Q: The target is a bacterial cupin domain-containing protein, with this sequence: MDVKFFEFDKLPFEKVTDKVYRHYVWGEKIMLVYFKLEKGAIVPEHHHPNEQVTYILKGSVEVTTQGKKYVVKQGEVLILPANVPHRFEALEDCIDLDVFSPPRQDWLDGTDSYLKK

The starting minibinder is: DAFFEYFQEVLDSVRRRYDAAEAAGDEGAMRALRSLQRRLNGVRGDGYKPTPENLRILEEVLREAEEFPE

A: All structures and outcomes here come from computer predictions, not from laboratory measurements.

Q: If R44M, in the binder's second helix, were the only difference from the starting design, would binding remain the same?

A: No, it is predicted to fall sharply. R44 forms a salt bridge with target E14, hydrogen-bonds to target Y24, and lies against both that ring and W26. With methionine, the binder has no reliable docked position. Methionine is long but uncharged, so the likely loss is arginine's polar tip. The start remains the reference.

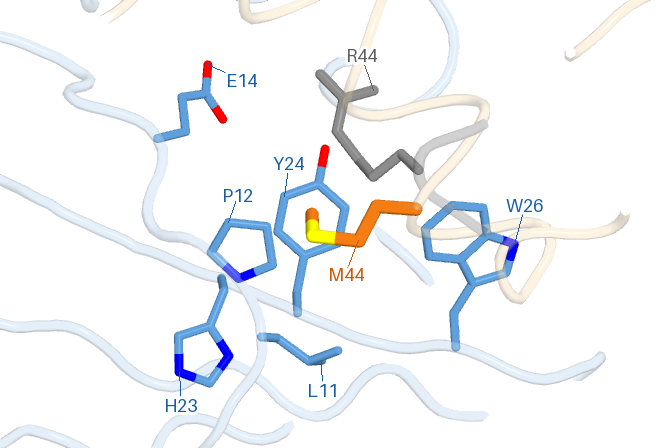
R44M is shown near target E14, Y24 and W26, with the old side chain gray, the new one orange and target residues blue. Throughout, dashed lines are the polar contacts of just the one model drawn; the text goes by what most predictions agree on, which may be fewer bonds.

Q: Real talk, is L11H in the binder's first helix bad news for binding?

A: No, the predicted effect is neutral. The leucine only grazes target E14, and histidine makes no lasting contact. Elsewhere, binder R15 gains a salt bridge and a backbone hydrogen bond with target D112, while binder Y48 stops resting against E14. These shifts may offset each other. The mutation is not kept.

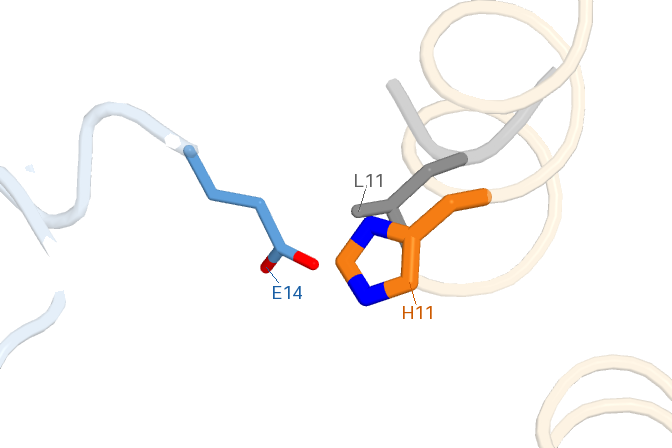
L11H is shown with target E14.

Q: Is R38P, in the second helix, a neutral change as far as binding goes?

A: Yes, it is computed to be about neutral. R38 leans on target D109, and proline gives up that contact. Proline usually strains a helix, yet no cost shows here, and the contact seems dispensable in this design. The reference is unchanged.

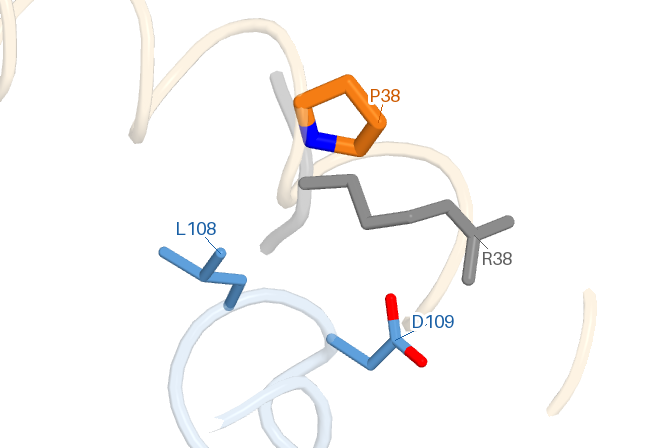
R38P is shown with target L108 and D109.

Q: Will the target be bound less tightly after R34K, also in the second helix?

A: No, more tightly, by prediction. Arginine touches target T111, whereas lysine reaches both T111 and the acidic D109. On the binder's first helix, R15 gains a salt bridge with target D112, and Y18 settles against T111. Lysine keeps the positive charge with a smaller tip, which may let both helices sit closer to this stretch. This variant becomes the reference.

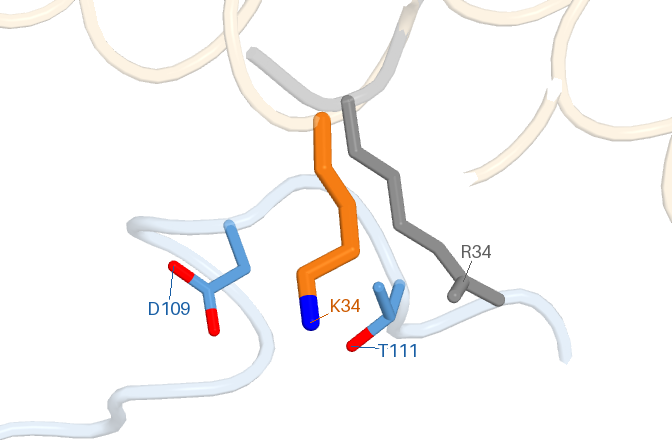
R34K is shown with target D109 and T111.

Q: If G47A, in the loop after the second helix, were the only difference from the reference, would binding remain the same?

A: No, it is expected to increase. Glycine merely brushes target F6 and L11, while alanine's methyl group sits against the F6 ring. That small hydrophobic contact plausibly helps, as might a less flexible loop. G47A is carried forward alongside R34K.

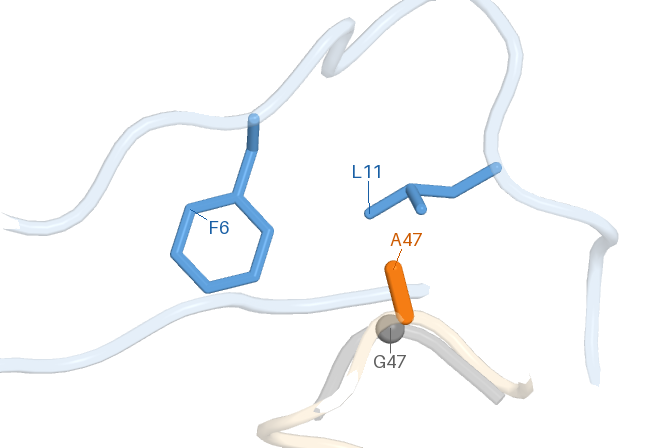
G47A is shown with target F6 and L11.

Q: Is F4Q, near the start of the first helix, bad news for binding?

A: Yes, predicted binding suffers badly. The F4 ring lies across target P12, F13 and E14, and with glutamine no dependable binding arrangement emerges. In this reference, the binder seems to rely on that broad nonpolar contact. F4 stays.

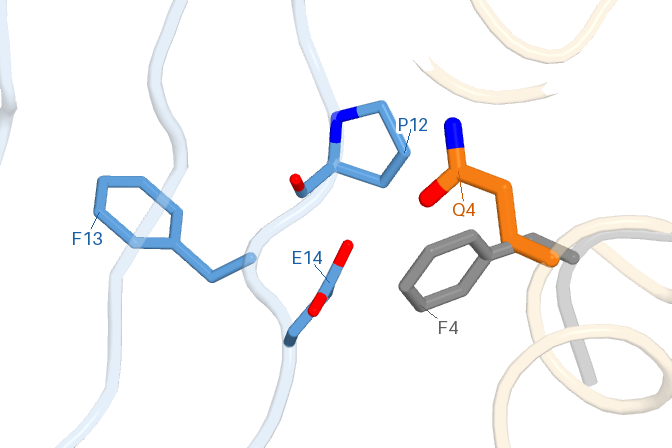
F4Q is shown near target P12, F13 and E14, with the variant laid onto the earlier design's pose.

Q: Is R15K, in the first helix, a neutral change for binding?

A: No, it is modelled as detrimental. In the current reference, R15 sits near target R22, another positive charge, and its bridge to target D112 is not evident. Lysine has the same unfavorable neighbor but does bridge to D112, and binder D19 gains contact with target K116. These apparent gains don't explain the decline. R15 is retained.

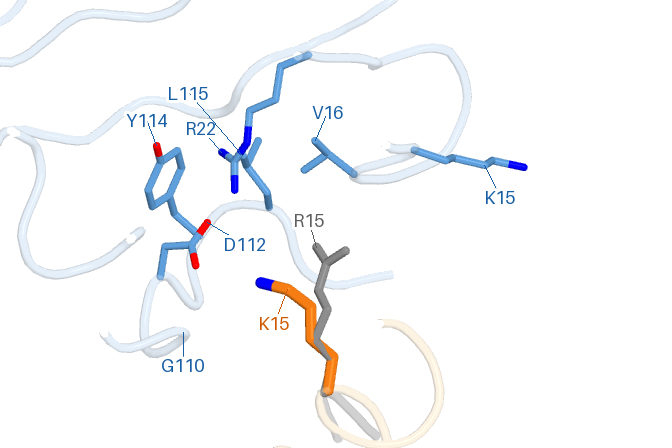
R15K is shown with target R22, G110 and D112.

Q: Will the target be held less tightly after Q37F in the second helix?

A: Yes, far less tightly in the prediction. Both side chains touch target D109 and G110, but the variant loses a hydrogen bond from binder Q8 to the backbone of target K15. A bulky nonpolar ring may fit this polar spot poorly and shift the binder enough to disturb its other helix. The mutation is dropped.

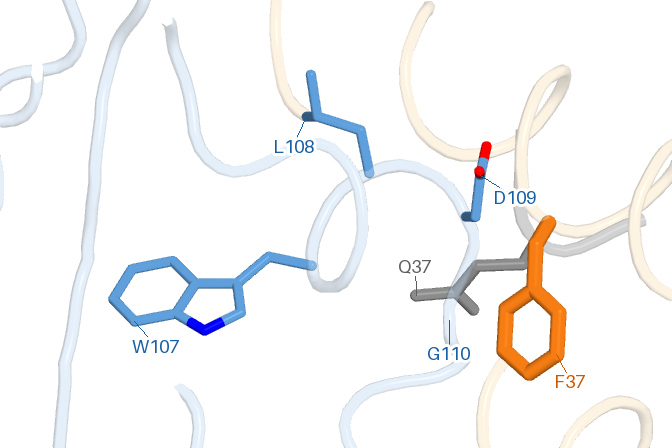
Q37F is shown with target D109 and G110.

Q: With R38M as the only difference from the reference, would binding remain the same?

A: No, it is predicted to decrease. In this reference R38 forms a salt bridge with target D109, which it lacked when proline was tolerated. Methionine still touches D109 but cannot pair with its charge, which probably accounts for the drop. A new contact between binder D19 and target K116 doesn't make up for it, and R38 stays.

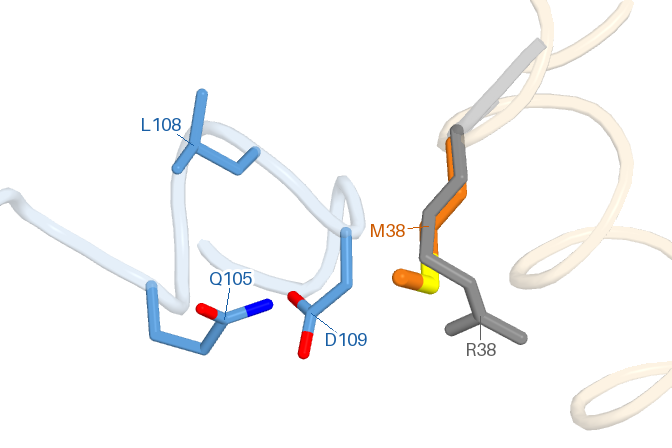
R38M is shown with target Q105, L108 and D109.

Q: And is R38L bad news for binding?

A: Yes, computed binding weakens. Leucine also reduces the salt bridge with target D109 to simple contact. Binder K34 picks up a bridge to D109 but lets go of target T111, so the charge pairing may be restored only at another contact's expense. The reference stands.

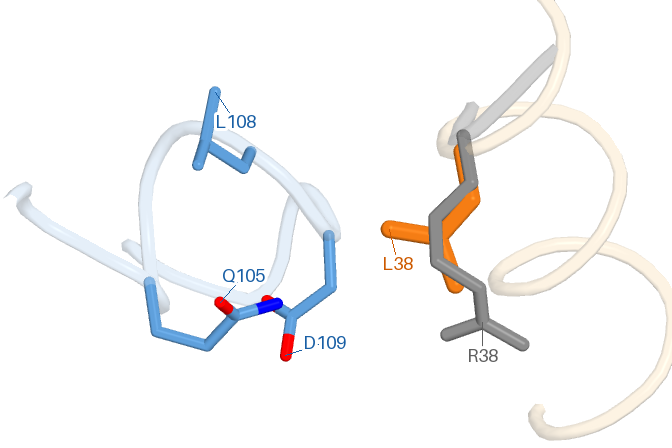
R38L is shown with target Q105, L108 and D109.

Q: Is Q37N a neutral change as far as binding goes?

A: No, it is predicted to be beneficial. Asparagine keeps glutamine's amide on a side chain one carbon shorter, and still touches target D109 and G110. The gains appear at binder R15, which now rests against G110 and hydrogen-bonds to the backbone of target G110 and D112. The shorter side chain may let that loop come closer. This variant is the new reference.

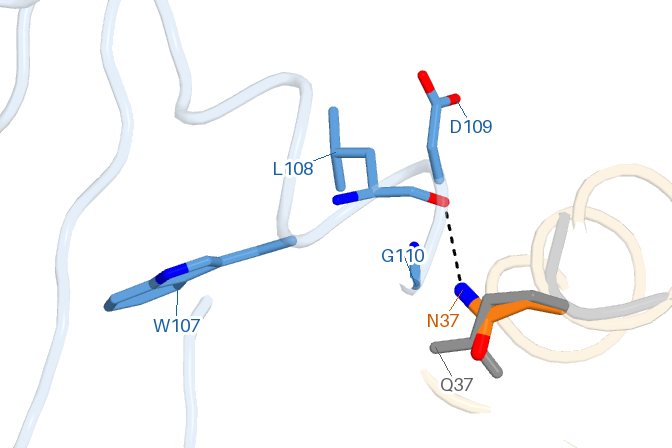
Q37N is shown with target D109 and G110.

Q: Will the target be bound less tightly after Y48T in the binder's loop?

A: Yes, the modelled loss is large. Y48 covers target P12 and E14 and hydrogen-bonds to E14, whereas threonine hardly reaches P12. Binder F7 also loses contact with E14, and binder Q8 loses both its contact and its backbone hydrogen bond with target K15. Threonine has a hydroxyl too, but apparently lacks the reach and ring surface to hold this region together. Y48 is kept.

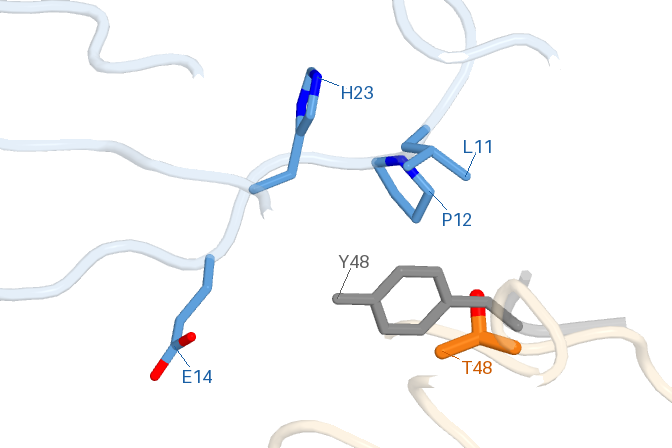
Y48T is shown with target P12 and E14.

Q: If F4Q were the only difference from the present reference, which carries N37, would binding remain the same?

A: Yes, this time it is predicted to stay about the same. Glutamine keeps the contact with target P12 and trades the ring's contacts with F13 and E14 for a hydrogen bond to the F13 backbone. Only Q37N separates this from the earlier F4Q variant, so a firmer hold around target G110 may make the ring less necessary. With no gain, F4 stays.

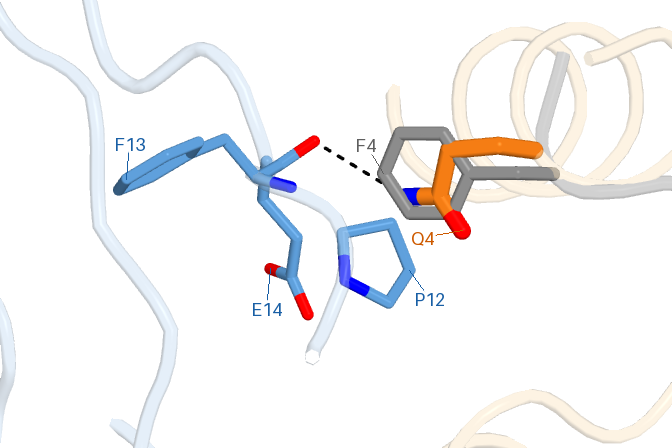
F4Q is shown with target P12, F13 and E14.

Q: Real talk, is F4Y bad news for binding?

A: Yes, predicted binding drops steeply. Like glutamine, tyrosine touches target P12 and hydrogen-bonds to the F13 backbone, without phenylalanine's wider contact. Here, though, binder F7 also loses target E14, and binder Q8 loses its hold on target K15. Polarity alone can't be the cause, since glutamine is tolerated in this reference. Perhaps placing a hydroxyl at the end of a rigid ring pushes the first helix away. The mutation is not adopted.

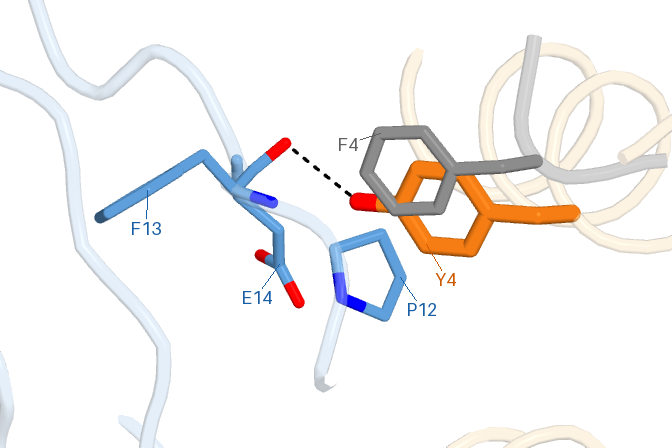
F4Y is shown with target P12, F13 and E14.

Q: Is A47L a neutral change for binding?

A: No, it is computed to be strongly detrimental. Leucine keeps alanine's contact with target F6 and adds target L11, so the contacts alone don't explain the loss. Since alanine beats both glycine and leucine, there may be room for a methyl group and little more. A47 remains.

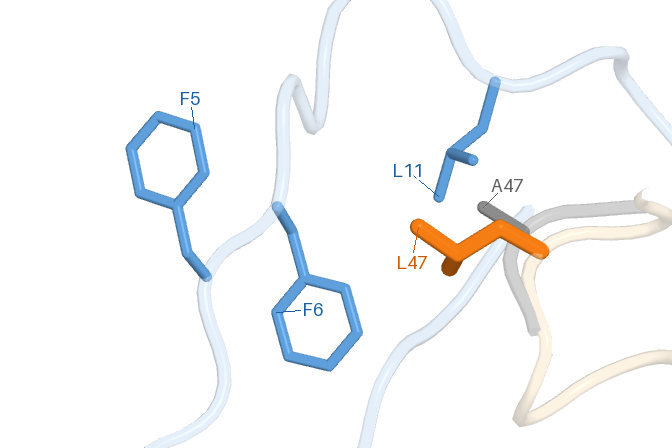
A47L is shown with target F6 and L11.

Q: Will the target be bound less tightly after N37H?

A: Yes, less tightly, according to the prediction. Histidine keeps the contacts with target D109 and G110 and even adds a hydrogen bond to the backbone of target W107. Size may outweigh that bond, as glutamine, histidine and phenylalanine are all larger than asparagine and all fare worse. N37 is retained.

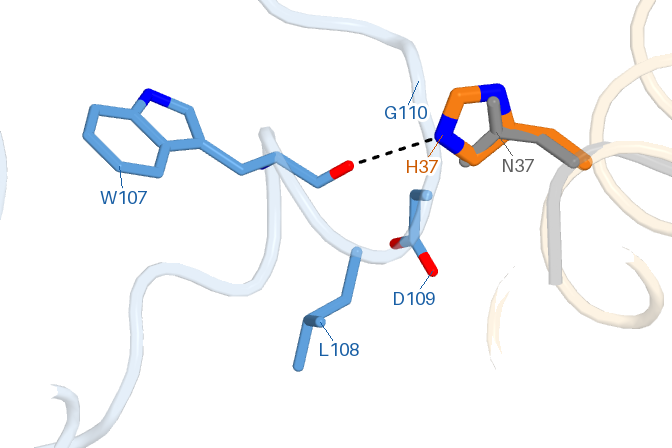
N37H is shown with target W107, D109 and G110.

Q: Which design comes out best overall?

A: The one carrying R34K, G47A and Q37N. It is predicted to bind far better than the start, with a confidently modelled interface. Its sequence is: DAFFEYFQEVLDSVRRRYDAAEAAGDEGAMRALKSLNRRLNGVRGDAYKPTPENLRILEEVLREAEEFPE

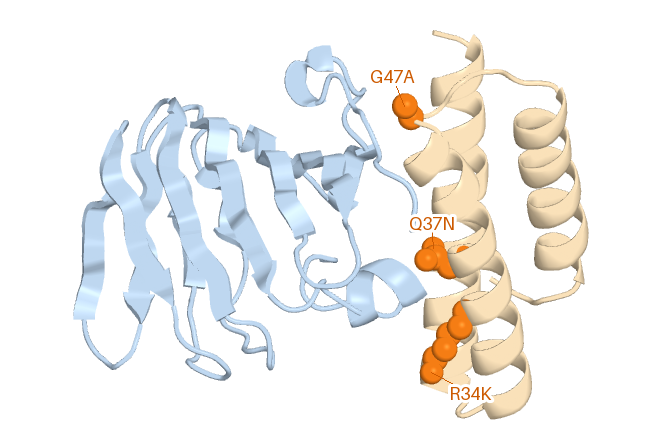
The final complex is shown with the target pale blue, the binder pale orange and the side chains that differ from the start as orange spheres.

Q: What does this target want from a binder?

A: The predictions favor a hold on two regions. Around target E14, they favor arginine at binder position 44, pairing with E14 and lying against Y24 and W26, and tyrosine at 48, covering P12 and bonding to E14. Phenylalanine is the safest choice at 4, with glutamine tolerated only once N37 is present. Alanine suits 47, against target F6. Binder F7, Q8 and N41 also contribute contacts, though none is varied here.

Along target D109 to D112, the predictions favor lysine at binder position 34, the short amide of asparagine at 37, and arginine at 15, which bonds to the loop's backbone and pairs with D112. Arginine is preferred to methionine or leucine at 38 where it bridges to D109, although that contact is not evident in the final design.

They argue against methionine at 44, threonine at 48, tyrosine at 4, lysine at 15, and extra bulk at 37 or 47. An added contact does not by itself mean better predicted binding, and a mutation's effect can depend on what the rest of the binder already holds.